Client: The target is an SCP domain-containing protein from rosids.

Target sequence: MGAINKLLLGIFSIALILNTHASQARPNKEPHQDFIDEHNRARAEVGVGPIKWNDTVAAYAQKYADSKIETCEMVHSQGPYGENLAEGYGEMTGGQAVKFWVTEKPNYDYASNTCVGDVCGHYTQVVWRNSTHVGCARAMCKNGWMFVICSYYPPGNYIGERPY

Starting minibinder: MKLFLTDEEKQIIKEEWRELLAEDAPPYAGENTGVEVNIKQDDEGNVKAELFFYADSPEPDKEKVAEIVDETKEKLYEYLEELSQ

The predicted pose of the binder on its target:
């Protein structure tokens, strides 16, 4: 009882932050590298080779994301690529989006090649061995939400096939 | 406000405030939700709180979720301002 109370009271005693004029780009990190790094972290965990960025795929993703800024509706593009979508309120980085797709990993049962208990299709696309290229985009919608898309070539998530 | 937090202090704040945000938001966000709080600090002691809420089915109550996130962020900055005094 006492330790929990001290922890809750600690909320009022710990410091942080105004975001001052720190809108400057950080020199060591390209915007799309966040997407790549988190994909490849998840792929390495299951022995799948790294995915590579592709500018043509990314241009498709960017065009689609830009088309959604008025309504921010989470609707798949129905294009020629595999596709993961995410939306978030607040600043959503590419790495954050991929991490949230990967939170589905516990739902994927490899032995049966099925999702158990809940969806897992975002995760299976992230780690899809035969998807060798990815292109992603983010767009800030007019309602303050951020729309995020990654497009994959070749597409993954074929029914009956294993991601790895 | 100029403060310098250790990595441990940032992690404690991240988890405590993530739990607060996660408790308040799920009724408005549907079944598939994610919550994250990040604390970033520059070399000058300026720190930025980033609160993120992910939801993907069915369409969340985006206005209500945004209200909860913004209110939580304001409370976090009020906490930080008090500590910097």
């Amino acid at each position: 009882m006492g330790a929990i109370n001290k922890l809750l009271l600690g909320i009022f005693s710990i410091a942080l932050i105004l975001n001052t004029h720190a809108s400057q780009a950080r020199p060591n990190k390209e915007p799309h590298q966040d997407f790549i790094d988190e994909h490849n972290r998840a792929r390495a965990e299951v022995g799948v080779g790294p995915i590579k960025w592709n500018d043509t795929v990314a241009a498709y993703a960017q065009k689609y994301a830009d088309s959604k800024i008025e309504t921010c509706e989470m609707v798949h593009s129905q294009g020629p690529y595999g596709e993961n979508l995410a939306e978030g309120y607040g600043e959503m980085t590419g790495g954050q989006a991929v991490k949230f797709w990967v939170t589905e990993k516990p739902n994927y049962d490899y032995a049966s090649n099925t999702c158990v208990g809940d969806v897992c299709g975002h995760y299976t696309q992230v780690v899809w061995r035969n998807s060798t290229h990815v292109g992603c985009a983010r767009a800030m919608c007019k309602n303050g939400w951020m729309f995020v898309i990654c497009s994959y070539y070749p597409p993954g998530n074929y029914i009956g096939e294993r991601p790895y | 406000m100029k403060l310098f937090l250790t990595d441990e202090e940032k992690q404690i704040i991240k988890e405590e405030w993530r739990e607060l945000l996660a408790e308040d938001a799920p009724p408005y966000a549907g079944e598939n939700t994610g919550v994250e709080v990040n604390i970033k600090q520059d070399d000058e002691g300026n720190v930025k709180a980033e609160l993120f809420f992910y939801a993907d089915s069915p369409e969340p109550d985006k206005e209500k979720v945004a209200e909860i996130v913004d209110e939580t962020k304001e409370k976090l900055y009020e906490y930080l301002e008090e500590l910097s005094q």

Consultant: Every structure and change in binding here is a computer prediction, not a measurement.

Client: How does the first round go, with W17Y in the binder's first helix and V35F in its first strand?

Consultant: The starting design has no reliable placement on the target, so neither residue has contacts to assign. The pair is predicted to impair binding. The variant's placement is also uncertain, leaving the drop unexplained.

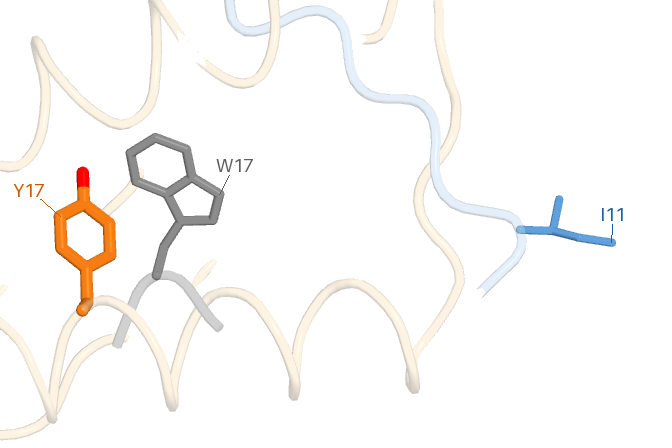
W17Y is shown near target I11, with the old side chain gray, the new one orange and target residues blue. These views use one predicted model apiece and draw its polar contacts as dashes; the text follows the consensus of the predictions, so the two can differ.

Client: What about A66H, in the second helix?

Consultant: The alanine's contacts are likewise unknown. This variant scores below the start, with no dependable pose to suggest why.

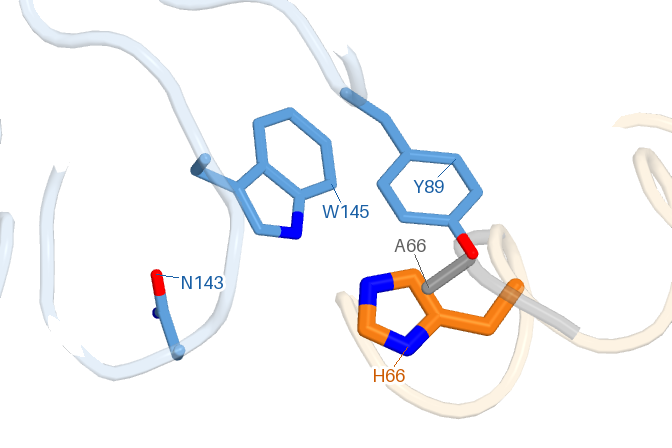
A66H is shown with target Y89, N143 and W145.

Client: And W17F alone?

Consultant: The tryptophan has no known partner, and predicted affinity is about unchanged. Phenylalanine finds no consistent contact, and the start remains the incumbent.

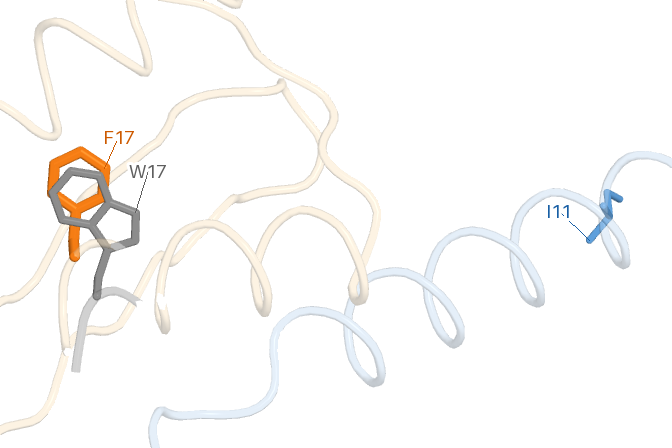
W17F is shown near target I11.

Client: What does L80F do in the second helix?

Consultant: The leucine's contacts cannot be assigned either. The variant scores about level with the incumbent and is set aside. This phenylalanine also makes no lasting contact.

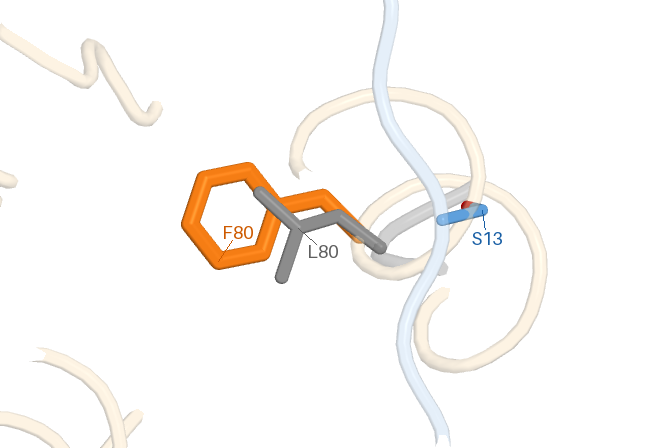
L80F appears near target S13, with the old binder overlaid on the new pose.

Client: How about Y54V, in the second strand?

Consultant: Where the tyrosine sits against the target is uncertain. The substitution is predicted to improve binding and becomes part of the incumbent. Valine rests against target M92 and F100. Its compact, branched side chain favors strands and probably suits this hydrophobic patch.

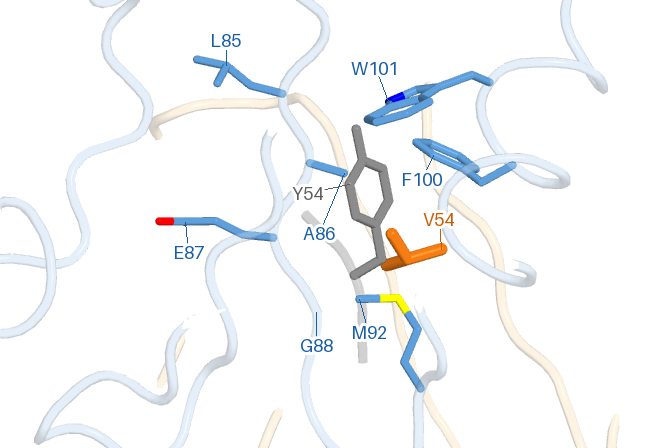
Y54V is shown with target residues including E87, G88, M92 and F100.

Client: What happens with A66F and D70F, in the second helix?

Consultant: Both original residues lie against target Y89, and the aspartate hydrogen-bonds to it. Predicted affinity is far lower, and the binder loses its defined placement. Crowding or the missing hydrogen bond could be responsible.

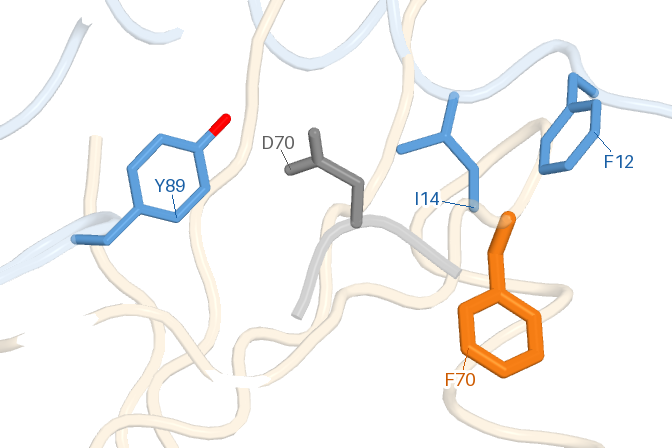
D70F appears with target F12, I14 and Y89, overlaid on the earlier pose.

Client: And F53H, in the second strand?

Consultant: The phenylalanine contacts target W145 while its backbone pairs with target Y89. Histidine is predicted to impair binding severely, and no reliable pose remains. A smaller, more polar ring may be a poor partner for that tryptophan.

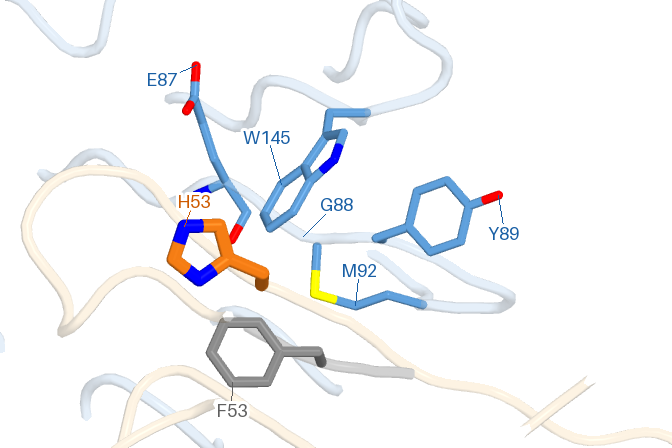
F53H appears with target residues including Y89 and W145, overlaid on the earlier pose.

Client: What about R18E in the first helix, with P58D in a loop?

Consultant: The arginine has no consistent contact, and the proline only grazes target M74. The pair scores far above the incumbent, and both are carried forward. The new residues engage the target no more than the old, but the binder shifts: its D56 meets target A86 and W101, and its E59 hydrogen-bonds to the backbone of target M74. Removing proline may free the loop, though neither substitution can be credited alone.

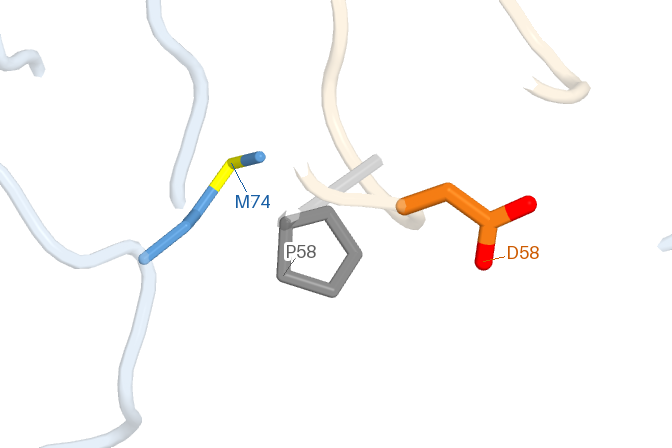
P58D is shown beside target M74.

Client: How do E50T in the second strand and V69W in the second helix fare?

Consultant: The glutamate lies against target E91, the valine against target Y89. Predicted affinity is much lower. Tryptophan still reaches Y89, but threonine loses contact, and the shifted binder gives up the backbone hydrogen bonds from its L51 to target E91. Disrupted strand pairing is a plausible cause, and either substitution could contribute.

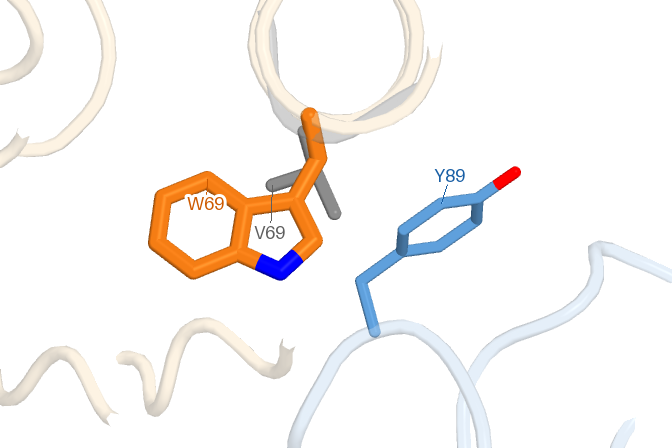
V69W appears beside target Y89, with the old binder overlaid on the new pose.

Client: And E36T in the first strand, with K62W in the second helix?

Consultant: The glutamate just brushes target Q96. The lysine forms a salt bridge with target E87, plus packing contacts and hydrogen bonds with target C72 and W145. The variant scores far below the incumbent and cannot be placed reliably. Losing the lysine's network may matter, but this round cannot separate the substitutions.

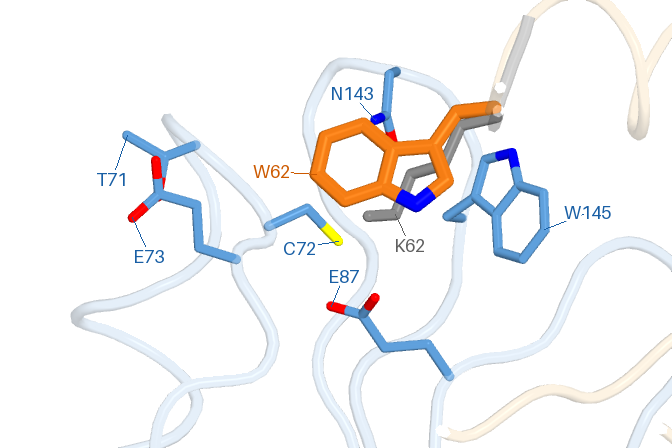
K62W appears with target residues including C72, E87 and W145, overlaid on the earlier pose.

Client: What does A66L do?

Consultant: The alanine sits against target Y89. Leucine is predicted to impair binding greatly, leaving no clear pose. Since histidine and phenylalanine here also appear in lower-ranked variants, the space probably fits only a small residue.

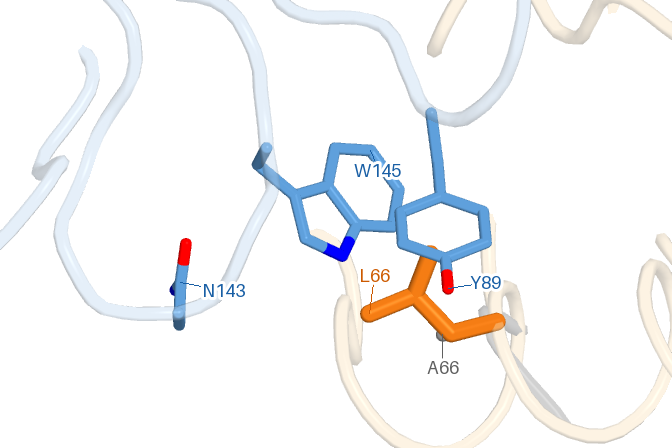
A66L appears with target Y89, N143 and W145, overlaid on the earlier pose.

Client: Suppose A66L comes with the loop substitution S57A?

Consultant: The serine lightly touches target M74 and H122, while binder A66 meets target Y89. Predicted affinity is again far lower, and the placement uncertain. A66L could account for that, so the effect of S57A is unresolved.

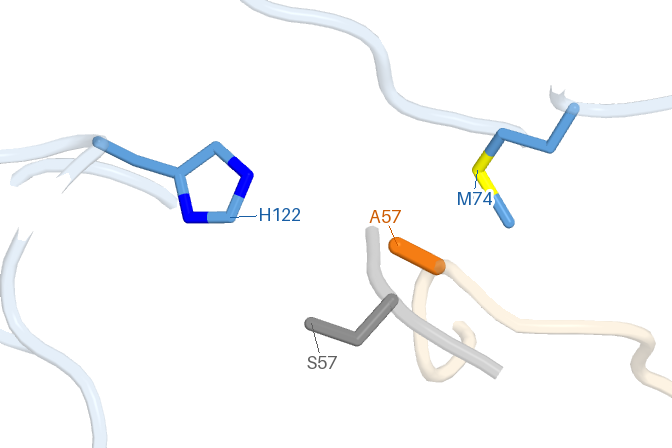
S57A appears with target M74 and H122, overlaid on the earlier pose.

Client: How about E36V by itself?

Consultant: This first-strand glutamate only skims target Q96. The variant scores far below the incumbent and has no trustworthy pose. So slight a contact does not explain the loss.

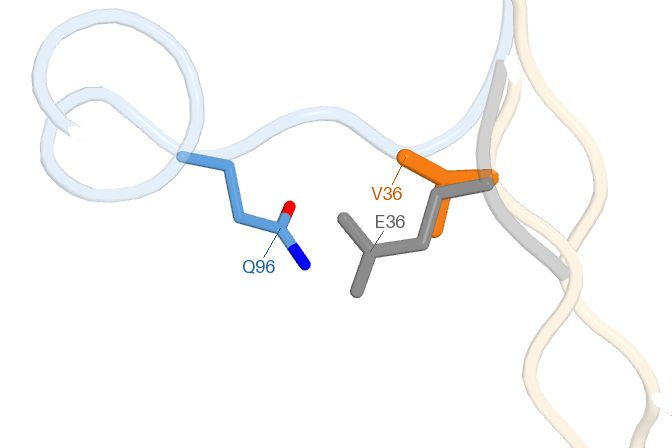
E36V appears near target Q96, overlaid on the earlier pose.

Client: And A55W, in the second strand?

Consultant: The alanine's backbone pairs with that of target E87. Tryptophan is predicted to impair binding sharply. It keeps that bond and adds packing against target M74, E87 and W145, but the binder moves, and its E50 and L51 lose their contacts with target E91. Bulk at one end of the strand may pry the other loose.

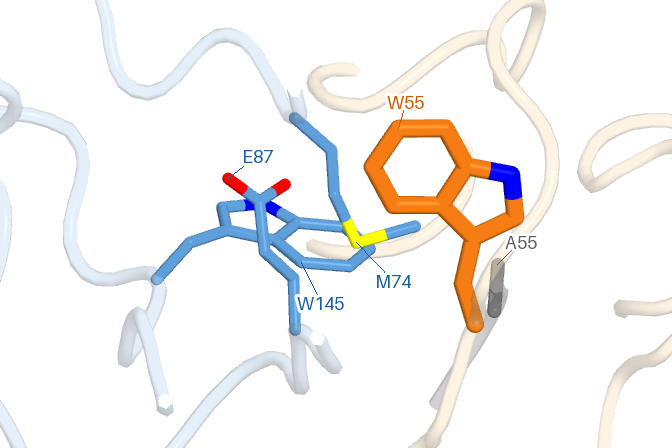
A55W appears with target M74, E87 and W145, with the old binder overlaid on the new pose.

Client: What happens with K62D?

Consultant: The lysine links the second helix to target C72, E87 and W145. Predicted affinity is far lower, with no settled pose. Aspartate is shorter and would face E87 with a like charge. Both it and the earlier tryptophan lack lysine's flexible reach and positive tip, which this site likely needs.

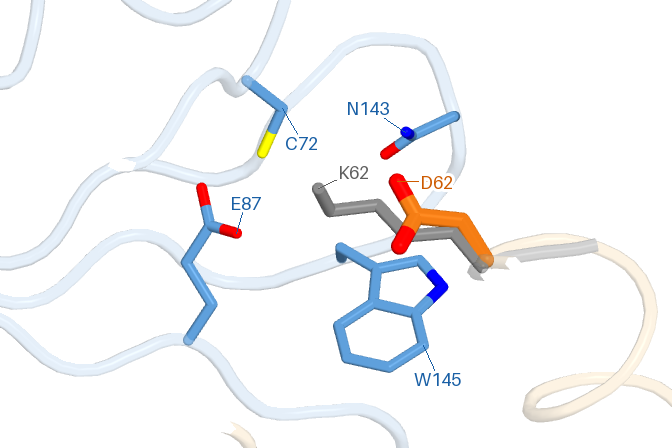
K62D appears with target C72, E87, N143 and W145, overlaid on the earlier pose.

Client: What about V54Y, restoring the starting residue?

Consultant: The valine contacts target M92 and F100. Tyrosine scores below the incumbent. It touches the same residues, but the pose changes: binder D58 gains contacts with target E73 and M74, while binder D56 leaves target A86 and W101. The larger ring seems to fit less well, consistent with the earlier round.

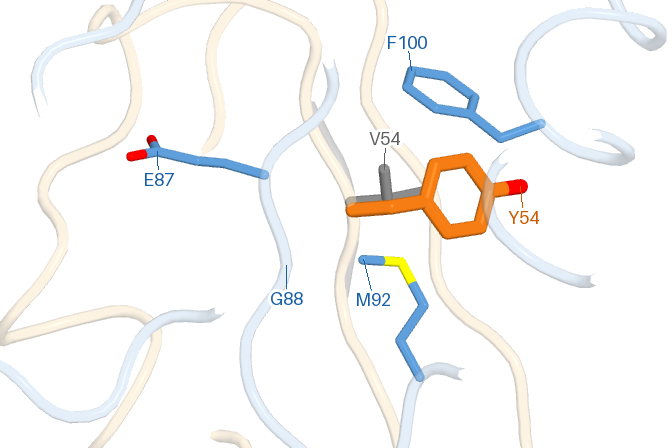
V54Y appears with target E87, G88, M92 and F100, with the old binder overlaid on the new pose.

Client: And P26E, in the first helix?

Consultant: The proline has no regular contact with the target. Predicted affinity is far higher, making this the incumbent. Glutamate has no regular contact either, but the binder shifts, and its D58 nestles against target E73 and M74, hydrogen-bonding to the latter's backbone. V54Y produces those contacts too, so they do not explain the gain. Replacing proline may instead steady the helix.

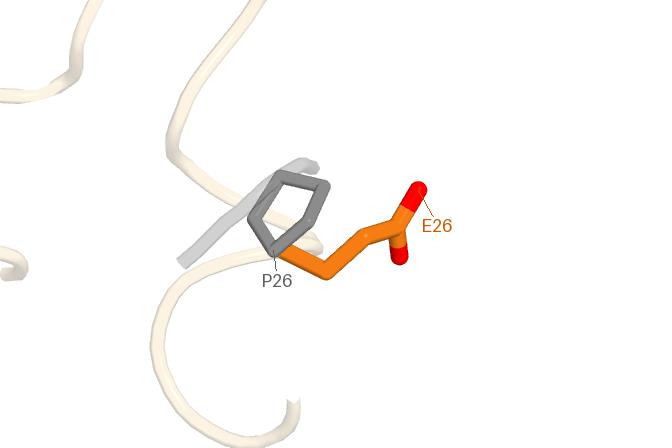
P26E is shown with no target residue close enough to draw.

Client: How does F52Y fare, in the second strand?

Consultant: The phenylalanine lies across target G90, E91, M92 and Q96. Predicted binding is essentially unchanged, so the incumbent stays. Tyrosine keeps those partners despite a shift in pose, suggesting that the ring does the work and the hydroxyl adds little.

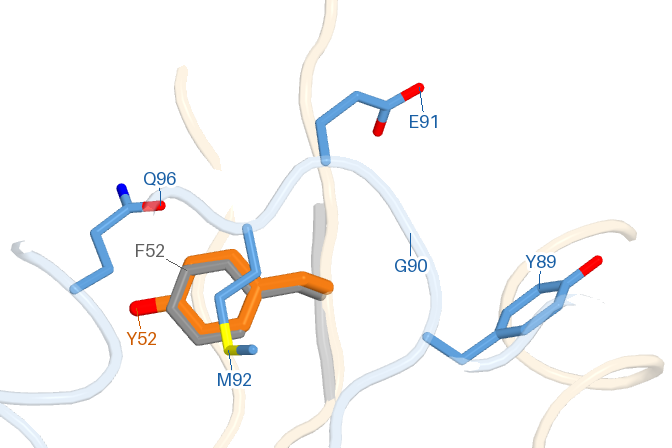
F52Y is shown with target Y89, G90, E91, M92 and Q96.

Client: Which design ranks highest overall?

Consultant: The one carrying R18E, P26E, Y54V and P58D. It scores far above the start and has a confidently predicted interface.

Its sequence is: MKLFLTDEEKQIIKEEWEELLAEDAEPYAGENTGVEVNIKQDDEGNVKAELFFVADSDEPDKEKVAEIVDETKEKLYEYLEELSQ

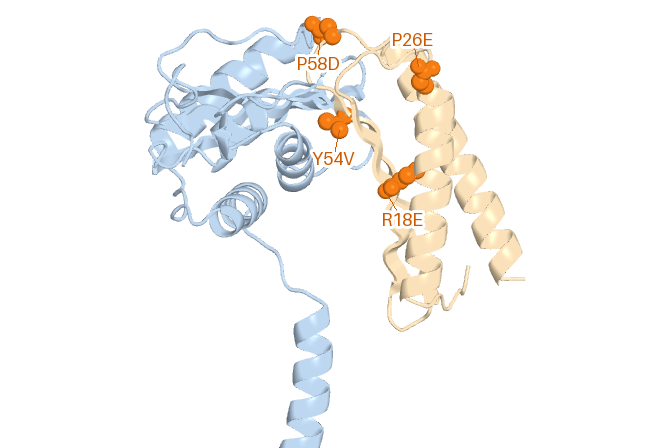
The final complex shows the target in pale blue and the binder in pale orange, with side chains that differ from the start as orange spheres.

Client: What does this target want from a binder?

Consultant: The predictions favor strand pairing, with the backbones of binder L51, F53 and A55 bonded to target E91, Y89 and E87. Along that binder strand, they favor an aromatic ring at 52, phenylalanine at 53 against target W145, compact valine at 54 against target M92 and F100, and a small residue at 55.

In the binder's second helix, they favor lysine at 62 for target E87, and alanine at 66 beside V69 and D70, all three meeting target Y89. Binder K73 adds a salt bridge to target E91. In the binder's loop, D56 reaches target F100 and H122, and D58 reaches target E73 and M74.

Elsewhere in the binder, glutamate is preferred to proline at 26 and to valine at 36, despite little or no contact. The predictions argue against bulk at 55 or 66, histidine at 53, reversing the charge at 62, and trading strand pairing for extra side-chain packing.